User: A binder to a mostly helical protein surface has to cover exposed hydrophobic side chains while accommodating the charged and polar groups between them. That is the problem posed by this site on the bacterial S23 ribosomal protein.

The target sequence is: MGIKRFEDIQAWQKARELVREIYKICNFGELSKDYGLKNQICRASVSCMSNIAEGFTRKSHKDFAHFLDIARGSATEVQSLLYVALDVNYINQHEFDKLYKKAEETISLIAGLTTYLRKDSS

The starting nanobody is: EVQLVESGGGLVQPGGSLRLSCAASGFTFKDYHMSWVRQAPGKGLEWIGRIYFSGVTYYNPSLKSLVTISRDNSKNTLYLQMNSLRAEDTATYYCARNDVIVISFDYWGQGTTVTVSS

Predicted structure:
């Protein structure tokens, strides 16, 4: 692989943006007082970011792709938890749409990288 | 070999519309994210937007109301619909394949020129 640092991976960069946006909603308003939901959504967002970075350090494309599957699942978990936040009025529809789309972009980038790693790139 | 061939450029009047096409070959089109980029004469490159292989789109905020990107995976073709064209939209329009790993483009087309003039 031609890159030397996980910070150069666009999927990781997008996951980092998602984490930043999730922490904004976690530190404000009624969500900040619901530590159960807050802890779940923040943890899931960080897990996405961290699994991409950990997968990069692995020796094989198979191992990297495995961590990417976990990362994708964590980003999907964020999307599911956003519905809870919406339904209990912790976030409005505009905030939901923005965050949901950010997670969707992250998932798309992870999926593209996973597909690449599972195909022979020769 | 990977090839991207744009078409549909030409002269168009201000206020008009134009649809550009990009024919892709040499790779599994449905597995890649794609972008449109333009370059006005004497200017730098301007990213227009991207379409993920799922069909989800994301646009340059300054152009969002003016453009629509779509793809037809069965025809290996990427599209750019442009509306309400103005003189400042005069540019060469490029189809580009998004790199899988880094934020960049690994293959580019030759471009198709759009001129908006009375």
């Amino acid at each position: 692989m031609g890159i030397k640092r996980f910070e150069d991976i666009q999927a990781w960069q997008k996951a980092r943006e998602l984490v930043r946006e999730i922490y904004k909603i976690c530190n404000f308003g009624e969500l900040s007082k619901d530590y159960g939901l807050k802890n779940q959504i923040c943890r899931a967002s960080v897990s996405c970011m961290s699994n991409i970075a950990e997968g990069f350090t692995r020796k094989s494309h198979k191992d990297f792709a495995h961590f990417l599957d976990i990362a994708r699942g964590s980003a999907t978990e964020v999307q599911s938890l956003l519905y809870v936040a919406l339904d209990v009025n912790y976030i409005n529809q505009h905030e939901f749409d923005k965050l949901y789309k950010k997670a969707e972009e992250t998932i798309s980038l992870i999926a593209g990288l996973t597909t690449y790693l599972r195909k022979d790139s020769s | 070999e990977v090839q991207l061939v744009e078409s549909g450029g030409g002269l168009v009047q201000p206020g008009g519309s134009l649809r550009l096409s990009c024919a892709a070959s040499g790779f599994t089109f449905k597995d890649y994210h794609m972008s449109w980029v333009r370059q006005a004469p004497g200017k730098g490159l301007e990213w227009i937007g991207r379409i993920y292989f799922s069909g989800v789109t994301y646009y340059n905020p300054s152009l969002k109301s003016l453009v629509t990107i779509s793809r037809d995976n069965s025809k290996n073709t990427l599209y750019l619909q442009m509306n309400s064209l103005r003189a400042e939209d005069t540019a060469t329009y490029y189809c580009a394949r998004n790199d899988v790993i880094v934020i960049s483009f690994d293959y580019w087309g030759q471009g198709t020129t759009v001129t908006v003039s009375s």

How do they meet?

Advisor: All structures and binding outcomes here are predictions, with no measured affinities behind them. Numbering is sequential along each chain, not by an antibody scheme. The nanobody's CDR2 lies along the target helix carrying E104, E105 and S108. CDR3 sits between target Q10 and a hydrophobic patch, while D31 in CDR1 forms a salt bridge with target K119. Each round makes a change to the template, the best design so far, and is compared with it.

User: Binder V100 rests against target L113 and Y116, with its backbone hydrogen-bonded to Q10. Is V100W predicted to bind worse than the template?

Advisor: Yes, far worse. The variant has no reliable modelled placement, so its contacts are unknown. The indole is probably too bulky for the space valine occupies.

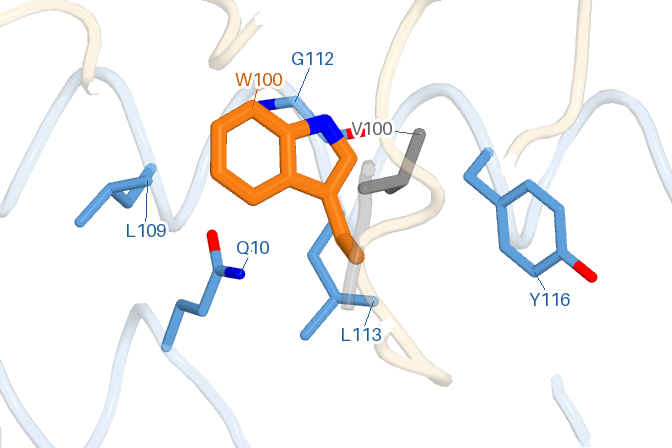
V100W is shown near target Q10, L113 and Y116, with the old side chain gray, the new one orange and target residues blue. Each close-up shows one of several predicted models, with close polar atoms joined by dashes; some don't hold up in repeat predictions, and the text doesn't count them.

User: Binder V102 touches target D8, and its backbone also bonds to Q10. Tell me whether V102T gains or loses predicted affinity.

Advisor: It is predicted to lose a great deal, and no dependable complex emerges. Threonine nearly matches valine in shape, which suggests that the added polarity is unwelcome.

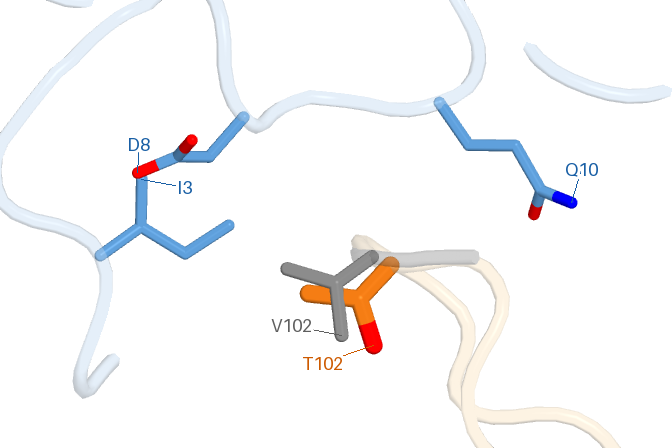
V102T is shown with target I3, D8 and Q10.

User: Binder Y58, in CDR2, lies against target E105. Is Y58F deleterious to modelled binding?

Advisor: No, it is predicted to be neutral, so the template stays. F58 touches target K101 and E105. Elsewhere, binder R50 gains a salt bridge and Y52 a hydrogen bond to target E105, while binder I103 settles against target Q10. These contacts bring no net benefit, and the tyrosine hydroxyl appears dispensable.

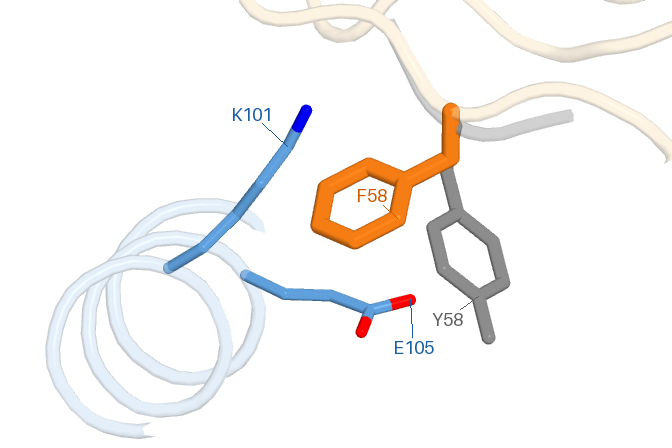
Y58F is shown with target K101 and E105.

User: Binder I103, in CDR3, only grazes target Q10 and Q13. Is I103N expected to bind worse than the template?

Advisor: No, it is predicted to bind better, and it becomes the template. Asparagine brushes the same residues just as lightly, so the contacts don't explain the gain. An effect on the loop's conformation is possible.

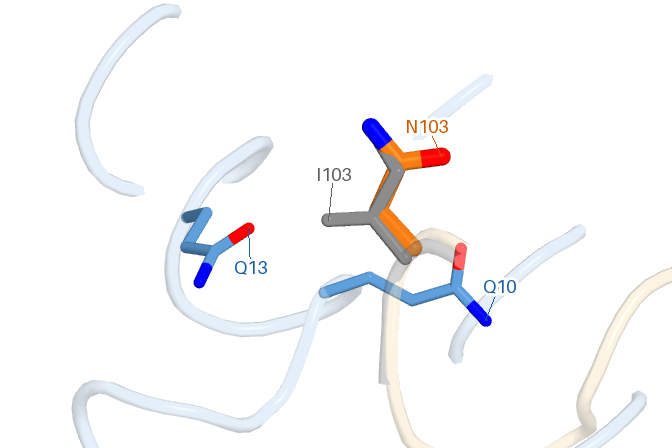
I103N appears beside target Q10 and Q13.

User: Binder D99 hydrogen-bonds to target Q10 through its backbone. Does D99L gain or lose computed affinity?

Advisor: Computed affinity falls sharply, and the binding geometry becomes uncertain. Leucine has the same backbone groups, so the carboxylate may matter indirectly, perhaps by holding CDR3 in shape.

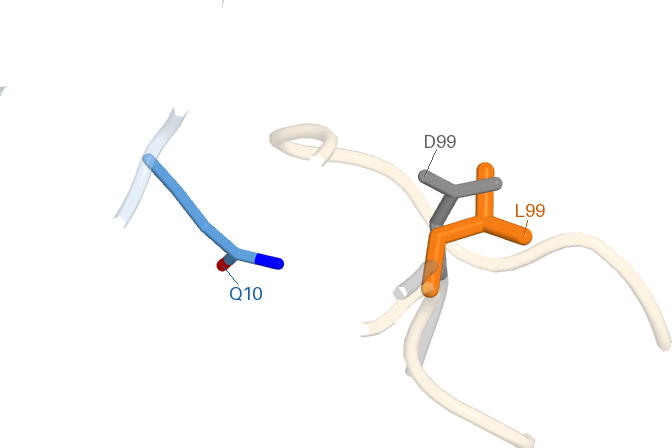
D99L is laid onto the earlier design's pose, near target Q10.

User: Binder S54, in CDR2, makes only glancing contact with target S108. Is S54Y deleterious in the predictions?

Advisor: Yes, it is predicted to be highly deleterious, with no trustworthy docked arrangement. A position this close to the target helix may have room for serine but not for an aromatic ring.

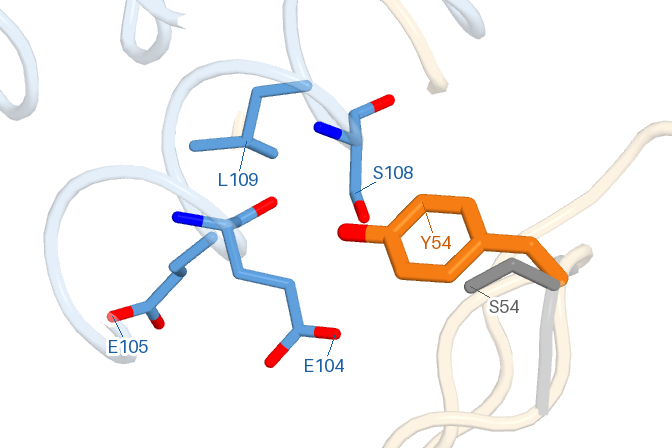
S54Y is laid onto the earlier design's pose, with target E104, E105, S108 and L109.

User: Binder N103 sits at the fringe of target Q10 and Q13. Is N103R a worse predicted binder than the template?

Advisor: Yes, much worse, and its contacts cannot be assigned. Arginine's length could crowd the loop, or its positive charge could come too near target K14.

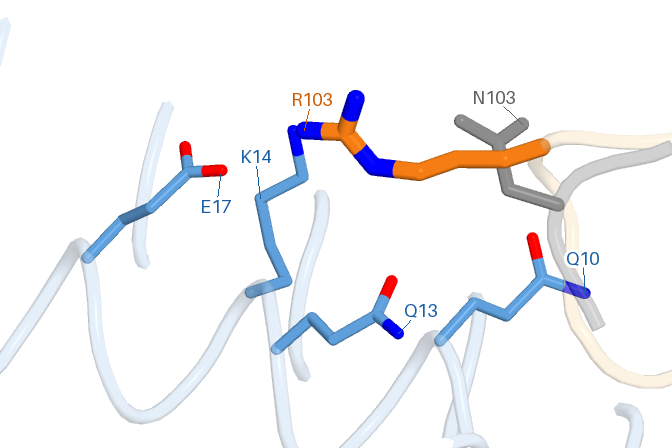
N103R is overlaid on the earlier design's pose, with target Q10, Q13, K14 and E17.

User: Binder I101 nestles against target M1 and I3 and shares a backbone-to-backbone hydrogen bond with Q10. Tell me whether I101H gains or loses modelled affinity.

Advisor: Modelled affinity drops steeply, and the nanobody finds no convincing position. A flat, polar imidazole is probably a poor substitute for isoleucine against those hydrophobic side chains.

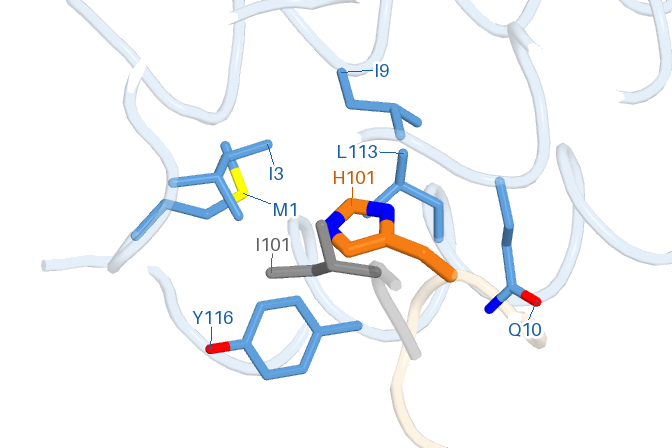
I101H is overlaid on the earlier design's pose, with target residues including M1, I3 and Q10.

User: Binder D99 reaches target Q10 through its main chain. Is D99I deleterious to predicted binding?

Advisor: Yes, severely, and the modelled complex is too uncertain to read. Leucine and isoleucine branch differently yet fare alike, which points to the loss of aspartate, or the added hydrophobicity, as the likely cause.

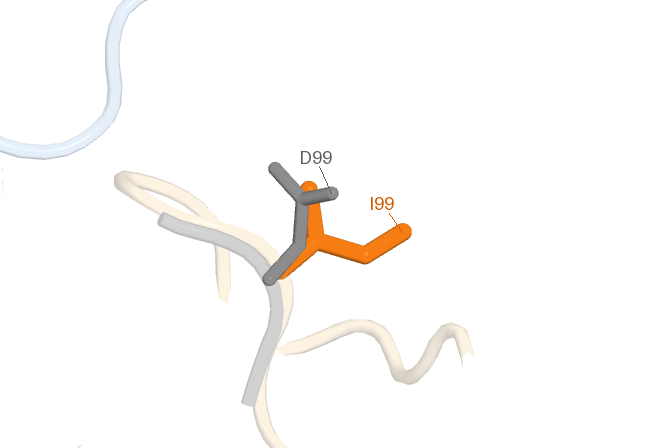
D99I is laid onto the earlier design's pose, with no target residue close enough to draw.

User: Binder V102 sits against target D8, its backbone bonded to Q10. Is V102H computed to bind worse than the template?

Advisor: Yes, far worse, with no well-defined binding mode. Histidine and threonine differ in size but are both more polar than valine, so a compact nonpolar group seems preferred, even beside an aspartate.

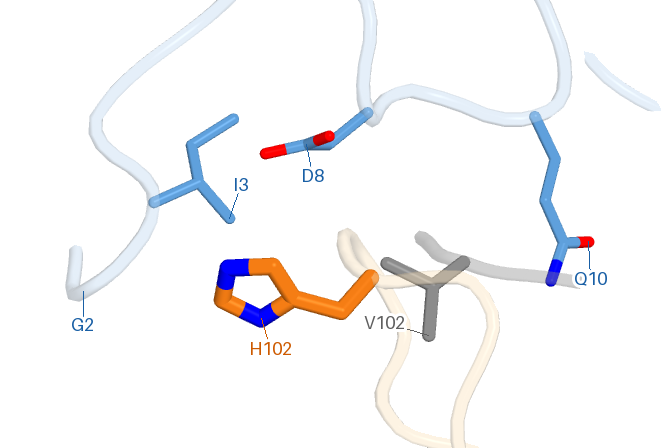
V102H is shown with target G2, I3, D8 and Q10.

User: Binder V100 has target L113 and Y116 as its side-chain partners. Does V100Y gain or lose predicted affinity?

Advisor: It loses heavily in the predictions, which give no credible placement. Aromatic rings can stack, but the results with tyrosine and tryptophan suggest too little room for one beside target Y116.

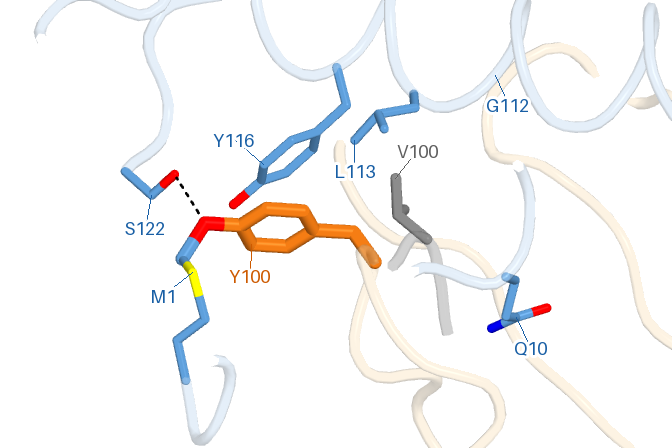
V100Y is shown with target residues including Q10, L113 and Y116.

User: Binder N103 hardly reaches target Q10 and Q13. Is N103G expected to be deleterious?

Advisor: Yes, predicted binding is far poorer, and no clear interface emerges. Glycine allows more backbone conformations and may loosen CDR3. A residue can apparently matter while making very little contact with the target.

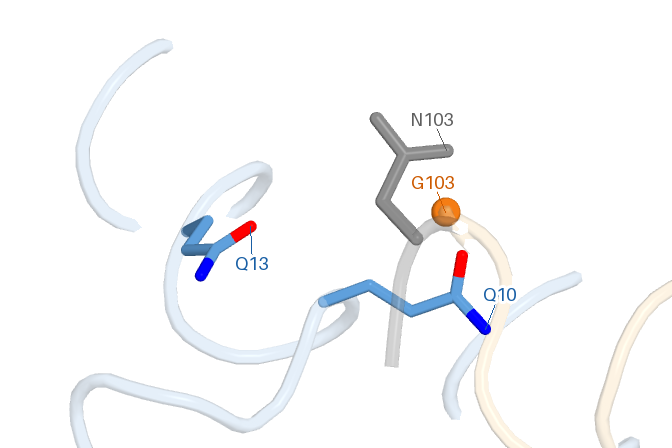
N103G is placed on the earlier design's pose, beside target Q10 and Q13.

User: Binder V100 presents a small branched side chain to target L113 and Y116. Is V100T worse than the template in modelled binding?

Advisor: Yes, far worse, and its position on the target is unresolved. Bulk cannot readily explain this, since threonine just replaces a methyl with a hydroxyl. Burying that hydroxyl without a partner is probably costly, so the position seems to need both small size and hydrophobicity.

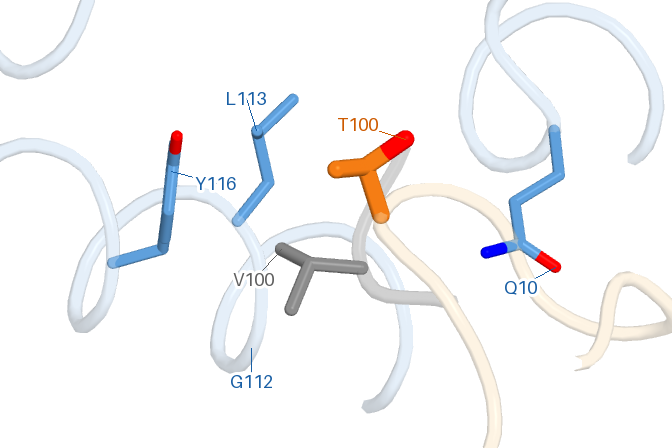
V100T is placed on the earlier design's pose, with target Q10, G112, L113 and Y116.

User: Binder Y52 lies across target E105, S108 and L109. Tell me whether Y52Q gains or loses computed affinity.

Advisor: It suffers a large predicted loss, leaving no reliable contacts to inspect. Flexible glutamine probably cannot replace the broad, rigid surface that the ring lays on the helix.

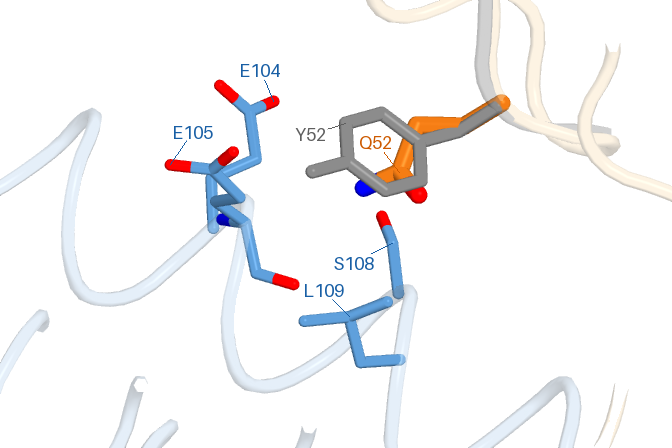
Y52Q is overlaid on the earlier design's pose, with target E104, E105, S108 and L109.

User: Binder Y58 leans on target E105. Is Y58E deleterious to predicted binding?

Advisor: No, it is predicted to be highly advantageous, and the template now carries Y58E/I103N. E58 forms a salt bridge with target K14 and still touches E105, despite their like charges. Binder R50 gains a hydrogen bond to target Q10, and binder S54 gains one to target S108. Meanwhile, binder D31 loses contact with target T115, and binder H33 loses its bond to the backbone of target S108.

The salt bridge plausibly outweighs the repulsion. Target K14 also lies near the positive binder R50, so a carboxylate here may ease that unfavorable pairing, which neither tyrosine nor phenylalanine could neutralize.

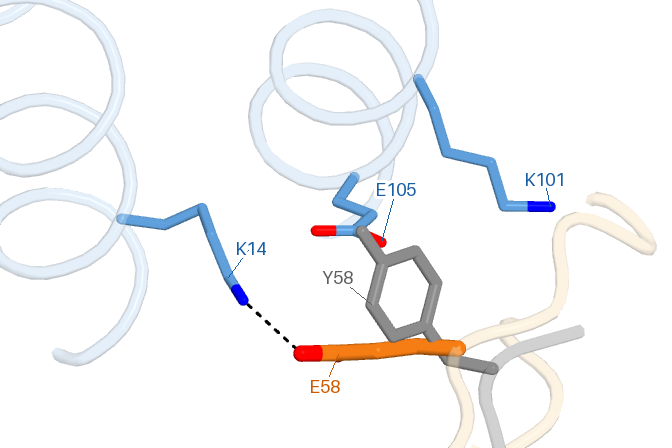
Y58E is shown with target K14, K101 and E105.

User: Binder F53 covers target A111 and G112. Is F53S predicted to bind worse than the template?

Advisor: No, predicted binding is better, and the change joins the template. S53 makes no persistent target contact, and binder H33 no longer rests on target S108. Lost contacts don't explain an improvement, though removing the ring might let CDR2 sit more comfortably against the helix.

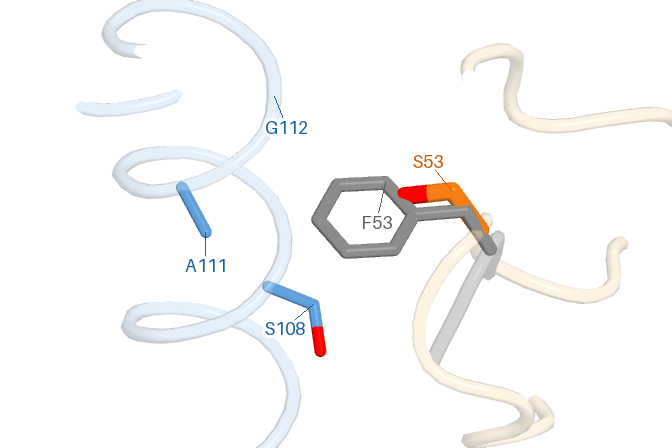
F53S is shown with target S108, A111 and G112.

User: Binder N103 skims target Q10 and Q13. Does N103L gain or lose modelled affinity?

Advisor: Neither; modelled affinity is about the same, and N103 stays. Leucine makes the same faint contacts, so polarity seems unnecessary here. Both residues are medium-sized and, unlike isoleucine, unbranched at the beta carbon, which may suit the loop.

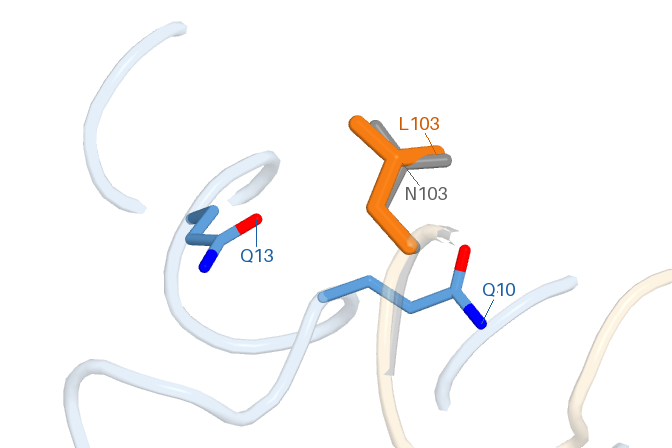
N103L appears beside target Q10 and Q13.

User: Binder V56 contacts target E104. Is V56I deleterious in the predictions?

Advisor: No, it is predicted to be neutral, so V56 stays. I56 reaches target K101 as well as E104, and binder H33 regains its hydrogen bond to the backbone of target S108. There appears to be room for the extra carbon, but little reward for it.

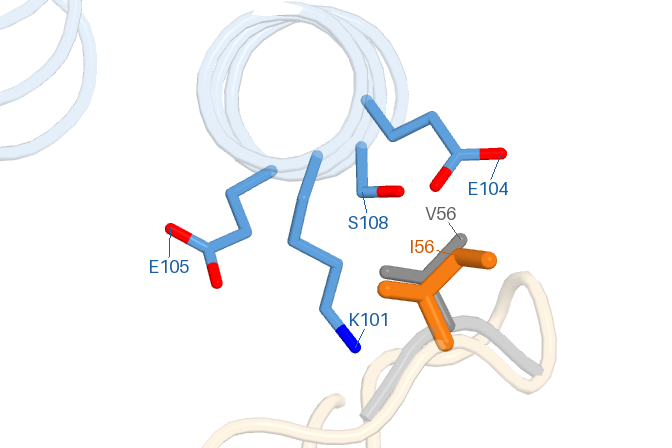
V56I is shown with target K101, E104, E105 and S108.

User: Which design ranks best overall?

Advisor: The F53S/Y58E/I103N variant does. It is predicted to bind far better than the start, and its interface is modelled with confidence.

Its sequence is: EVQLVESGGGLVQPGGSLRLSCAASGFTFKDYHMSWVRQAPGKGLEWIGRIYSSGVTEYNPSLKSLVTISRDNSKNTLYLQMNSLRAEDTATYYCARNDVIVNSFDYWGQGTTVTVSS

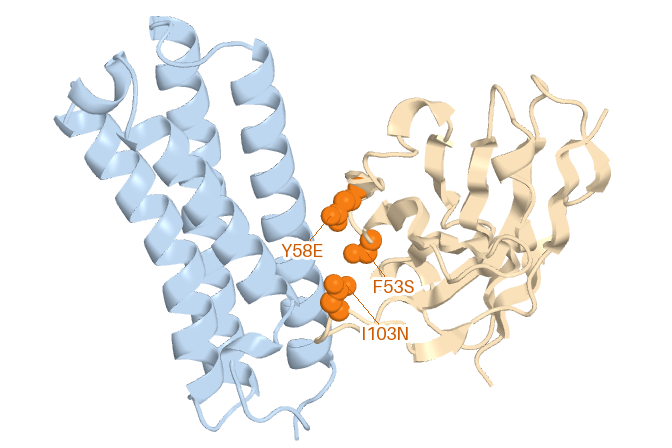
The whole final complex shows the target in pale blue and the binder in pale orange, with the side chains changed by F53S/Y58E/I103N as orange spheres.

User: What does this target want from a binder?

Advisor: The predictions favor a CDR3 that combines backbone hydrogen bonds with compact aliphatic side chains. The main chain of binder D99, I101 and V102 engages target Q10. Binder V100 meets target L113 and Y116, binder I101 meets target M1 and I3, and binder V102 meets target D8. Aspartate at binder position 99 and asparagine or leucine at 103 are favored, possibly for loop shape.

In CDR2, they favor the Y52 ring against the helix, serines at 53 and 54, and glutamate at 58 to pair with target K14. Further polar links join binder D31 to target K119, binder R50 to target Q10, and the backbone of binder T57 to target K101, though no round tests those binder residues.

The predictions argue against bulky or polar replacements at binder positions 100 to 102, branched hydrocarbons at 99, arginine or glycine at 103, tyrosine at 54 and glutamine at 52. They appear to reward fitting shapes and well-placed charge more than simply adding contacts.